Q: The target is an ATP-binding protein from Victivallis, and the sequence may be just one domain of it: MYKEFLFHLPNDIGKLMQLAAEIRQLKEYEDLSPKTQYVLDLALEEMATNIIKYGYDEPGTRTIEISVGFNQKDLRLVLSDDGHEFNPLEAQAPAEAGIEERDIGGMGIYLTRNLVRSMEYERKENRNVLSICIDKE
The starting binder is a nanobody, numbered sequentially from its first residue: QVQLQESGGGLVQAGGSLRLSCAASGSDSSRRIMGWYRQAPGKEREFVAAIDPLEVTFYADSVKGRFTISRDNAKNTVYLQMNSLKPEDTAVYYCAVRLVFDPIDDYWGQGTQVTVSS

Structure prediction before any mutation:
Amino acid sequence: MYKEFLFHLPNDIGKLMQLAAEIRQLKEYEDLSPKTQYVLDLALEEMATNIIKYGYDEPGTRTIEISVGFNQKDLRLVLSDDGHEFNPLEAQAPAEAGIEERDIGGMGIYLTRNLVRSMEYERKENRNVLSICIDKE
Amino acid sequence: QVQLQESGGGLVQAGGSLRLSCAASGSDSSRRIMGWYRQAPGKEREFVAAIDPLEVTFYADSVKGRFTISRDNAKNTVYLQMNSLKPEDTAVYYCAVRLVFDPIDDYWGQGTQVTVSS
């Protein structure tokens, strides 16, 4: 059904940038509309950086598993990590001022949730698994 | 690299209106999340409004209903329409841009002064 590409991302922001560049070279990515490319890029950056920043006590020692699947109608992004249990769909900003206190960069989860078709979180077998479906346009 | 040029600030009486503009240059307008921050004398810089490439908007609670952010992708420009201005809105307003997957977190303009007299 999906043509899948599997990646292992070290717990490292610099490696995330390299992975994004690799994904942008895929024919399946190049065939996406600019709108769909933006949504995929935003979802990947936001969700992977959350894992890197908050999922582990120490940088660079663990591998995040990332799957990107393409078909004719949609695409699927799955991130799996063995970090601390953390459901980004239920996380709330610290109570001080809500969204008013966030930088533009801190709005990513809210933007992502508004733009993707679905996001589903599961903790199983000591891994966080976040599944994201994005409609092609 | 993104370069930002702000305009539209000035002096206005309470209850009045101003429209700020920020022109962005650079290569990838389809990935620019653009917005405005402000900083009053003696205070920390605070978020005002943001808009993404698909025109999803965000506002600080203090400006909701009074300020409207919009963008013109053909001109690579973001606008902030500020209505019902209050003396408390007096600040330097900064345009900011985030590019998705850019090594620089945020790009900032030089700022434009808005002064609201009572």
């Amino acid at each position: 059904m999906y043509k899948e590409f599997l990646f292992h991302l070290p717990n490292d922001i610099g490696k995330l940038m390299q992975l994004a560049a690799e994904i942008r070279q895929l024919k399946e990515y190049e065939d996406l509309s600019p709108k769909t490319q933006y949504v995929l890029d935003l979802a990947l950056e936001e969700m992977a950086t959350n894992i890197i920043k908050y999922g582990y006590d120490e940088p660079g020692t663990r591998t995040i598993e990332i799957s990107v699947g393409f078909n004719q109608k949609d695409l699927r992004l799955v991130l799996s990590d063995d970090g601390h249990e953390f459901n980004p769909l239920e996380a709330q900003a610290p109570a001080e001022a809500g969204i008013e206190e966030r930088d533009i960069g801190g709005m990513g989860i809210y933007l992502t949730r508004n733009l993707v078709r679905s996001m589903e979180y599961e903790r199983k077998e000591n891994r966080n698994v976040l599944s994201i479906c994005i409609d092609k346009e | 690299q993104v370069q930002l040029q702000e305009s539209g600030g000035g002096l206005v009486q309470a209850g009045g209106s101003l429209r700020l503009s920020c022109a962005a240059s650079g290569s990838d307008s389809s990935r620019r999340i653009m917005g405005w921050y402000r900083q009053a004398p003696g205070k920390e810089r605070e978020f005002v409004a943001a808009i993404d490439p698909l025109e999803v908007t965000f506002y600080a609670d203090s400006v909701k209903g009074r300020f409207t952010i919009s963008r013109d992708n053909a001109k690579n420009t973001v606008y902030l329409q500020m209505n019902s201005l209050k003396p408390e809105d007096t600040a330097v307003y900064y345009c900011a841009v985030r590019l998705v997957f850019d090594p620089i977190d945020d790009y900032w303009g030089q700022g434009t002064q808005v002064t609201v007299s009572s």
Structures and changes in binding alike are computed here, not measured. Imagine a version of this binder that differs from the start only by p.Pro53Ile, in CDR2. How would its affinity for the target compare?

A: Lower affinity than the start is the prediction, by a plain margin, so Pro53 stays. In the starting model, the binder's Pro53 rests against the target's Tyr38. Isoleucine is also greasy, but the model cannot settle its side chain in one place, and the contact with Tyr38 is no longer dependable. A likely reason is shape: proline is compact and rigid and offers a flat face to an aromatic ring, while isoleucine is branched and more flexible.

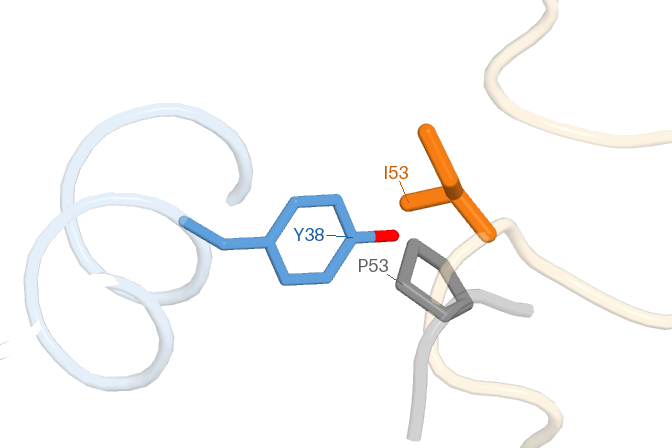
Close-up of p.Pro53Ile beside the target's Tyr38, with the old side chain in gray, the new one in orange and the target in blue. In every panel, a dashed line is a polar contact in that particular model; the description keeps to bonds found in a majority of the models.

Q: How does p.Asp102Gly, in CDR3, change affinity for the target?

A: It probably raises it, by a plain margin, and Gly102 is carried forward. The contacts do little to explain this. Asp102 only grazes the target's Met17 and Glu45, and Gly102 grazes the same two residues. One inference is that glycine, having no side chain, gives the CDR3 backbone more freedom to adopt a good shape.

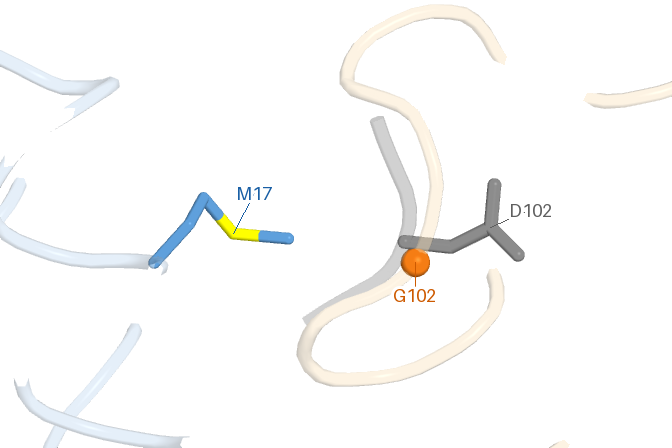
Close-up of p.Asp102Gly with the target's Met17.

Q: If the design with p.Ser30Thr in CDR1 and p.Arg98Phe in CDR3 were made, would it lose grip on the target?

A: Yes, its grip is expected to loosen greatly, so neither replacement is kept. Ser30 has only a glancing contact with the target's Tyr38, and Thr30 has no steady one. Arg98 does far more: it forms salt bridges with the target's Glu45 and Glu46, lies against Ile104 and Gly105, and hydrogen-bonds to the backbone of Gly105. Phe98 keeps only the contact with Ile104. The binder also shifts in the model. Its Arg32 picks up a salt bridge with Glu45, but Ile33 and Tyr37 lose their contacts with the target's Ile104. Phenylalanine has no charge to offer two acidic residues, which may explain much of the loss, though the two replacements were judged together.

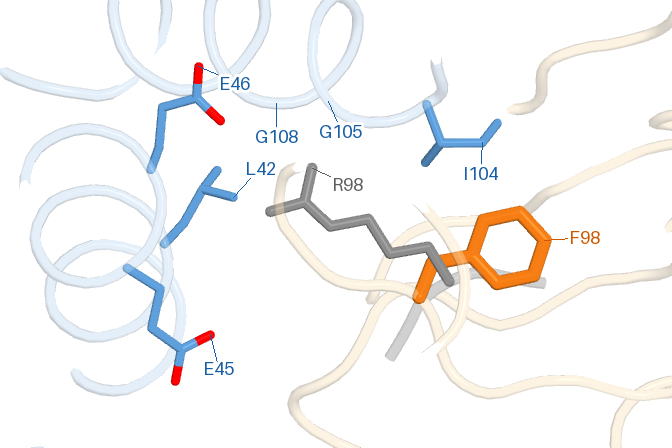
Close-up of p.Arg98Phe with the target's Leu42, Glu45, Glu46, Ile104, Gly105 and Gly108.

Q: Following p.Asp52Ile in CDR2 and p.Gly102Lys in CDR3, how does the binder compare with the best design so far?

A: It is predicted to bind far worse, and both positions stay as they were. Asp52 hydrogen-bonds to the target's Tyr38 and lies against both Tyr38 and Leu111. Gly102 merely grazes Met17 and Glu45. Neither new side chain finds a reliable position in the model. Isoleucine cannot make a side-chain hydrogen bond, so losing the one to Tyr38 is a plausible part of the cost. This pair alone cannot show how much Lys102 adds.

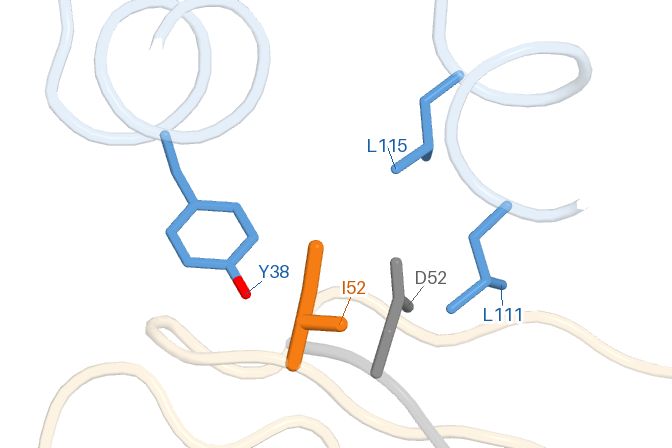
Close-up of p.Asp52Ile with the target's Tyr38, Leu111 and Leu115.

Q: Imagine a design that differs from the best design so far only by p.Arg98Ala, in CDR3. How would its affinity compare?

A: Much lower affinity is predicted, so Arg98 remains. This replacement stands alone, so the loss belongs to position 98. The arginine's salt bridges with the target's Glu45 and Glu46, its hydrogen bond to the backbone of Gly105 and its contact with Ile104 all go, and the model does not place Ala98 with confidence. The inference is simple: alanine is too short and has no charge with which to answer the two glutamates.

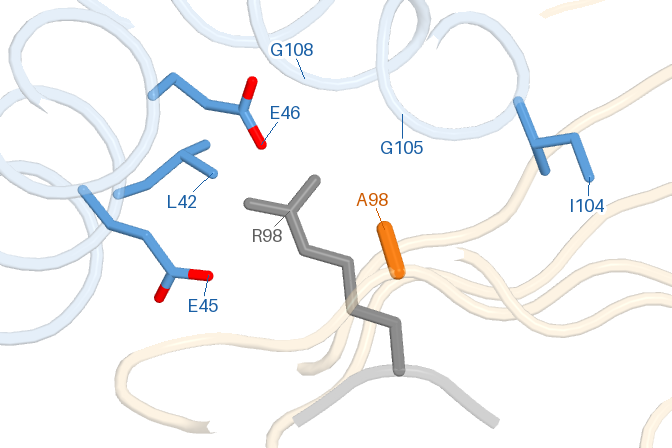
Close-up of p.Arg98Ala with the target's Leu42, Glu45, Glu46, Ile104, Gly105 and Gly108.

Q: How does p.Gly102Ala, in CDR3, change affinity for the target?

A: It probably lowers it, and by a large amount, so Gly102 stays. The visible change is tiny: Gly102 brushes the target's Met17 and Glu45, while Ala102 brushes only Met17. That is too little to account for the size of the drop. Since alanine adds just one methyl group, the loop may depend on glycine's extra backbone freedom, but the contacts cannot confirm it.

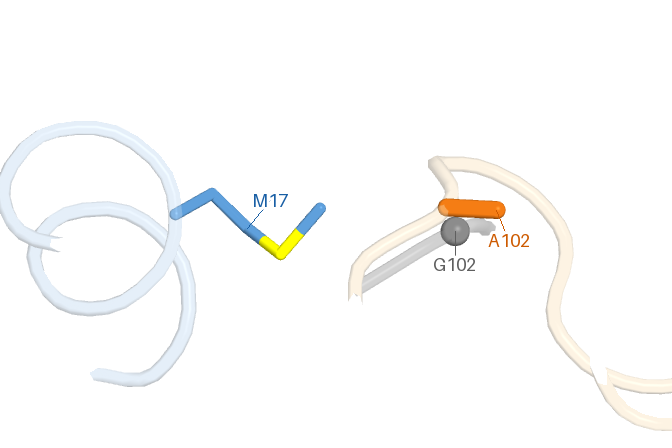
Close-up of p.Gly102Ala with the target's Met17.

Q: If the p.Phe101Arg design were made, with the change in CDR3, would it lose grip on the target?

A: Yes, its grip is predicted to loosen, by a plain margin, and Phe101 is kept. Phe101 sits among the target's Leu16, Met17, Ala20, Asp41, Leu44 and Glu45, and its backbone hydrogen-bonds to Glu45. Arg101 keeps that backbone bond and gains a salt bridge with Asp41 and a hydrogen bond to Tyr29, but it also lies close to Arg24, a like charge. The binder shifts, and Arg98 loses its salt bridge with Glu45. The new polar contacts probably do not repay the loss of a large aromatic side chain from a mostly greasy patch.

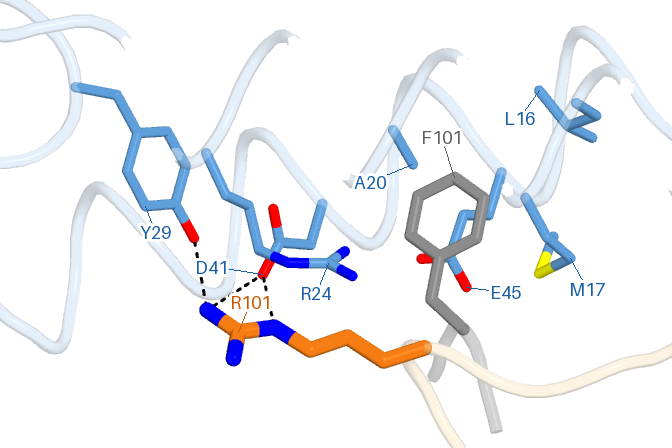
Close-up of p.Phe101Arg with the target's Leu16, Met17, Ala20, Arg24, Tyr29, Asp41 and Glu45.

Q: Following p.Arg31Trp in CDR1 and p.Asp52Val in CDR2, how does the binder compare with the best design so far?

A: The prediction is that it binds far worse, so neither is carried forward. Arg31 forms a salt bridge with the target's Asp41 and a hydrogen bond to Tyr29, despite lying near the like-charged Arg24. Trp31 makes no steady contact. Val52 still touches Leu111 but loses Asp52's hydrogen bond to Tyr38. The binder shifts too: Arg32 gains a salt bridge with Glu45, while Arg98 loses its own. Both replacements remove polar groups that have partners on the target, which probably hurts, but the pair does not show which matters more.

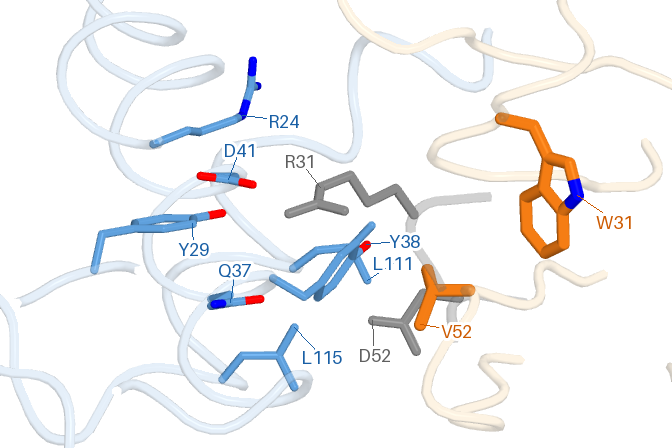
Close-up of p.Arg31Trp and p.Asp52Val with the target's Arg24, Tyr29, Gln37, Tyr38, Asp41, Leu111 and Leu115.

Q: Imagine a design that differs from the best design so far only by p.Arg31Ala, in CDR1. How would its affinity compare?

A: Much lower, according to the prediction, and Arg31 stays. With nothing else changed, the loss can be assigned to this position. The salt bridge with the target's Asp41 and the hydrogen bond to Tyr29 disappear, and Ala31 has no reliable placement. Relief from the nearby Arg24 evidently does not compensate in the model. Alanine is small and uncharged, so it can replace neither polar contact.

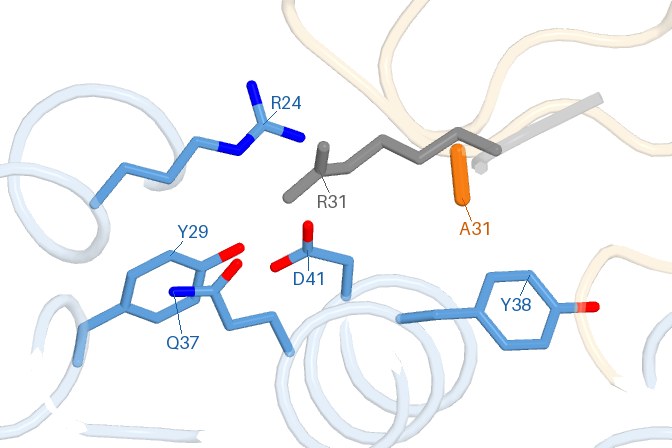
Close-up of p.Arg31Ala with the target's Arg24, Tyr29, Gln37, Tyr38 and Asp41.

Q: How does p.Ile104Arg, in the binder's CDR3, change affinity for the target?

A: It probably raises it, by a plain margin, and Arg104 joins Gly102 in the best design so far. The binder's Ile104 lies against the target's Ile13, whereas Arg104 has no steady contact of its own. Elsewhere, the binder's Val56 gains contacts with the target's Asn114 and Leu115. The contacts do not show how the replacement brings this about. A positive charge may be welcome near a surface with several acidic residues, but that is only a tentative inference.

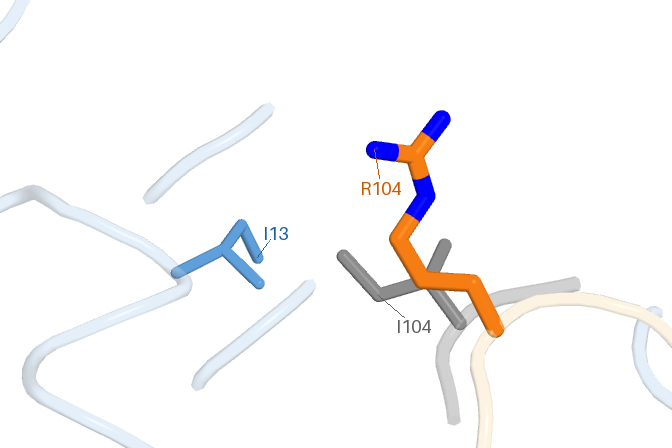
Close-up of p.Ile104Arg in the binder with the target's Ile13.

Q: If the design with p.Asp28Thr in CDR1 and p.Pro53Val in CDR2 were made, would it lose grip on the target?

A: Yes, a large loss of grip is predicted, and both original residues stay. Residue 28 has no steady contact before or after. Val53 still rests against the target's Tyr38, as Pro53 does, but Val100 in CDR3 loses its contact with that same tyrosine. Valine lacks proline's rigid ring, which may make it a poorer fit, yet the contacts do not account for so large a drop, and the two replacements cannot be separated.

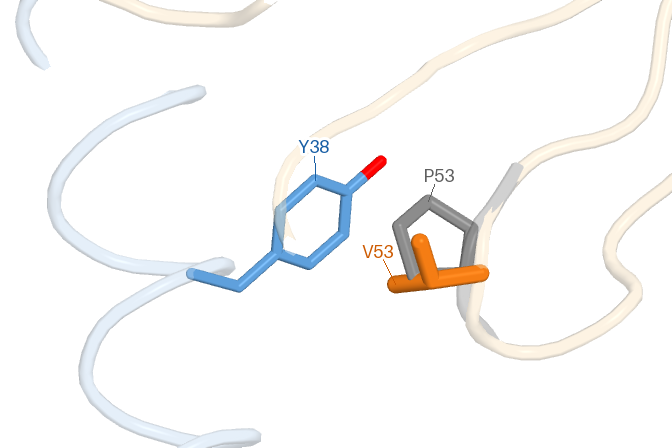
Close-up of p.Pro53Val with the target's Tyr38.

Q: Following p.Arg31Asn, in CDR1, how does the binder compare with the best design so far?

A: It is predicted to bind far worse, so Arg31 is retained. In this model, Arg31 forms its salt bridge with the target's Asp41 while lying near Arg24. Asn31 has no dependable position. Asparagine is polar but shorter and uncharged, so polarity alone seems not to be enough beside Asp41.

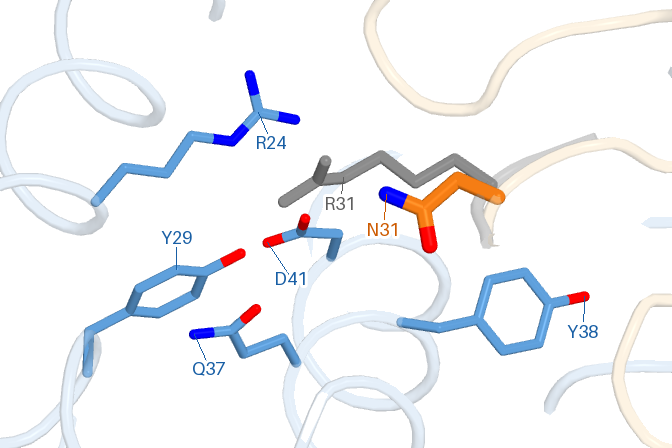
Close-up of p.Arg31Asn with the target's Arg24, Tyr29, Gln37, Tyr38 and Asp41.

Q: Imagine a design that differs from the best design so far only by p.Arg32Asn in CDR1 and p.Phe58Ile in CDR2. How would its affinity compare?

A: Higher affinity is predicted, by a plain margin, and both replacements are carried forward. Residue 32 has no steady contact with the target in either form. Phe58 lies against Met107 and Tyr110; Ile58 touches those two and also Pro94 and Leu111. Tyr37, in the framework, gains a hydrogen bond to the backbone of the target's Arg102. Isoleucine's branched, greasy side chain may suit this patch better, but the pair was judged together, so neither replacement can claim the gain.

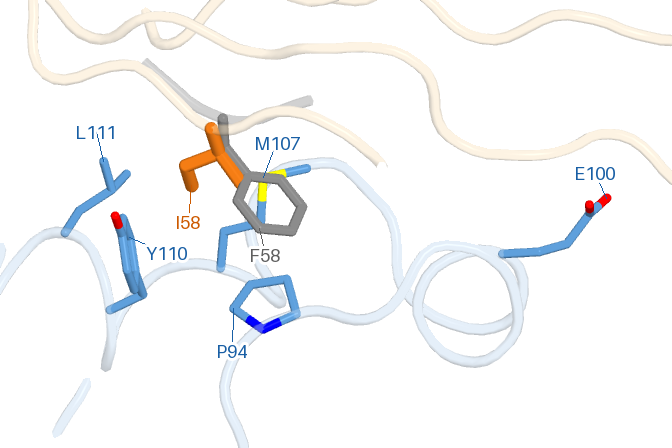
Close-up of p.Phe58Ile with the target's Pro94, Glu100, Met107, Tyr110 and Leu111.

Q: How does p.Asp52Val, in CDR2, change affinity for the target when it is the only replacement?

A: It probably lowers it greatly, so Asp52 stays. Asp52 hydrogen-bonds to the target's Tyr38 and also touches Leu111. Val52 cannot make that bond through its side chain, and the model gives it no settled position. Because this replacement is alone, it shows that losing Asp52 is costly in itself, most likely through the missing polar contact.

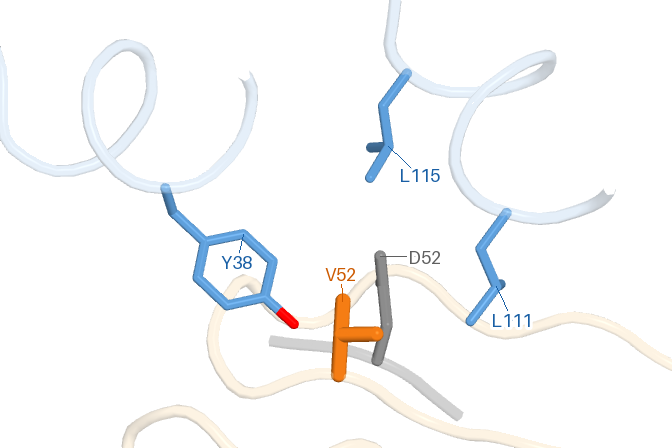
Close-up of p.Asp52Val with the target's Tyr38, Leu111 and Leu115.

Q: If the p.Asp106Arg design were made, with the change in CDR3, would it lose grip on the target?

A: No, its grip is predicted to stay about the same, so the best design so far keeps Asp106. Asp106 hydrogen-bonds to the backbone of the target's Ile104 but sits near Asp103, a like charge. Arg106 lies against Ile104 instead, and Arg98 gains a salt bridge with Glu46. In exchange, Ile33 loses its contact with the target's Ile104, and Tyr37 loses its hydrogen bond to the backbone of Arg102. Gains and losses may roughly cancel.

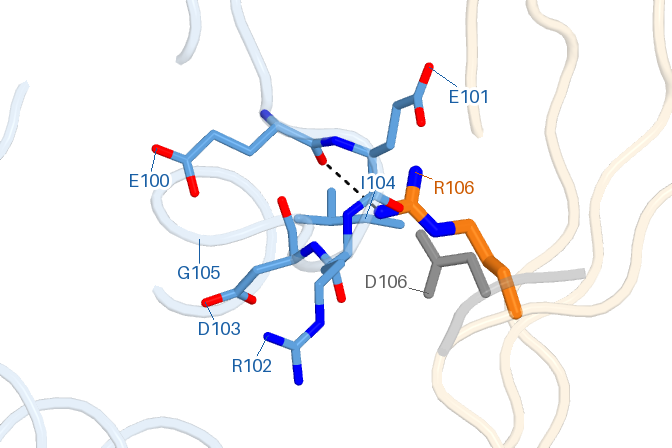
Close-up of p.Asp106Arg with the target's Glu100, Glu101, Arg102, Asp103, Ile104 and Gly105.

Q: Following p.Arg31His in CDR1 and p.Asp52Tyr in CDR2, how does the binder compare with the best design so far?

A: Far weaker binding is predicted, and neither is kept. Arg31's salt bridge with the target's Asp41 and hydrogen bond to Tyr29 are lost, as is Asp52's hydrogen bond to Tyr38. Neither His31 nor Tyr52 settles in the model. Histidine is shorter than arginine and usually mostly uncharged at neutral pH, while tyrosine is much bulkier than aspartate, so both are probably poor substitutes. Their separate shares remain unknown.

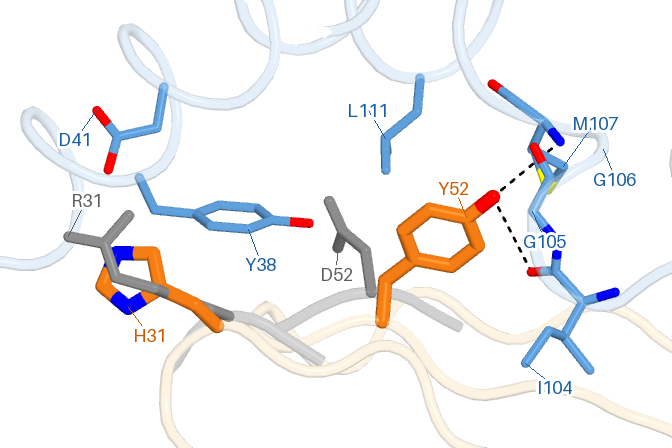
Close-up of p.Arg31His and p.Asp52Tyr with the target's Tyr38, Asp41, Ile104, Gly105, Gly106, Met107 and Leu111.

Q: Imagine a design that differs from the best design so far only by p.Arg31Glu, in CDR1. How would its affinity compare?

A: Much lower affinity is predicted, so Arg31 stays. Glu31 makes no steady contact, even with the target's Arg24 nearby. The disturbance spreads: Arg98 loses its salt bridge with Glu45, and Tyr37 loses its hydrogen bond to the backbone of Arg102. Reversing the charge puts an acid where the target presents Asp41, so repulsion is a reasonable inference.

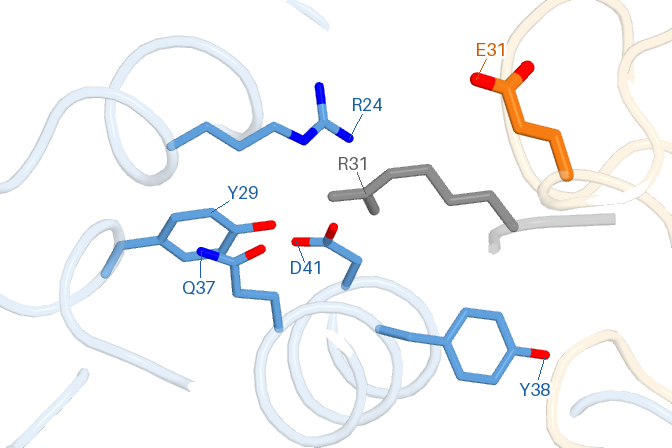
Close-up of p.Arg31Glu with the target's Arg24, Tyr29, Gln37, Tyr38 and Asp41.

Q: Which design is best overall?

A: The one carrying p.Asp102Gly, p.Ile104Arg, p.Arg32Asn and p.Phe58Ile together. It is predicted to bind far better than the start, and its modelled interface is confident, though whether it really binds is unknown. Its sequence is: QVQLQESGGGLVQAGGSLRLSCAASGSDSSRNIMGWYRQAPGKEREFVAAIDPLEVTIYADSVKGRFTISRDNAKNTVYLQMNSLKPEDTAVYYCAVRLVFGPRDDYWGQGTQVTVSS

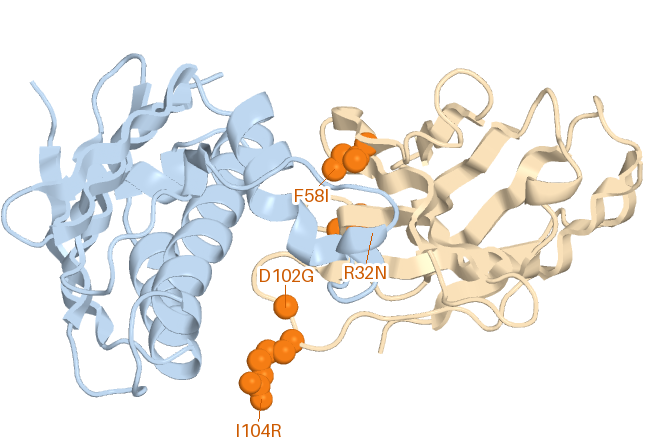
The whole final complex, with the target in pale blue, the binder in pale orange and the side chains that differ from the start as orange spheres.

Q: What, then, does this target want from a binder?

A: The predictions favor keeping a few polar anchors. Position 31 wants arginine, facing the target's Asp41 and Tyr29: alanine, asparagine and glutamate each cost a great deal alone, and tryptophan and histidine fared badly in pairs. Position 98 also wants arginine, facing Glu45 and Glu46; alanine alone is very costly, and phenylalanine did badly alongside another change. Position 52 wants aspartate, with its hydrogen bond to Tyr38. Valine alone is very costly there, and isoleucine and tyrosine did no better in pairs.

Around these anchors, shape matters. Phe101 suits the greasy patch around Leu16, Met17 and Leu44 better than arginine does. Pro53 is favored against Tyr38: isoleucine is worse, and valine fared badly in a pair. At position 58, isoleucine looks promising against Met107, Tyr110 and their neighbors, but its benefit is not separated from that of Asn32.

Two preferences in CDR3 are harder to explain. Glycine is favored at 102 over both aspartate and alanine, and arginine at 104 over isoleucine, though neither makes a firm contact. Position 106 seems tolerant, with aspartate and arginine about equal. The main things to avoid are removing or reversing the charge at 31, losing the charge at 98, putting a greasy side chain at 52, and adding even a small side chain at 102.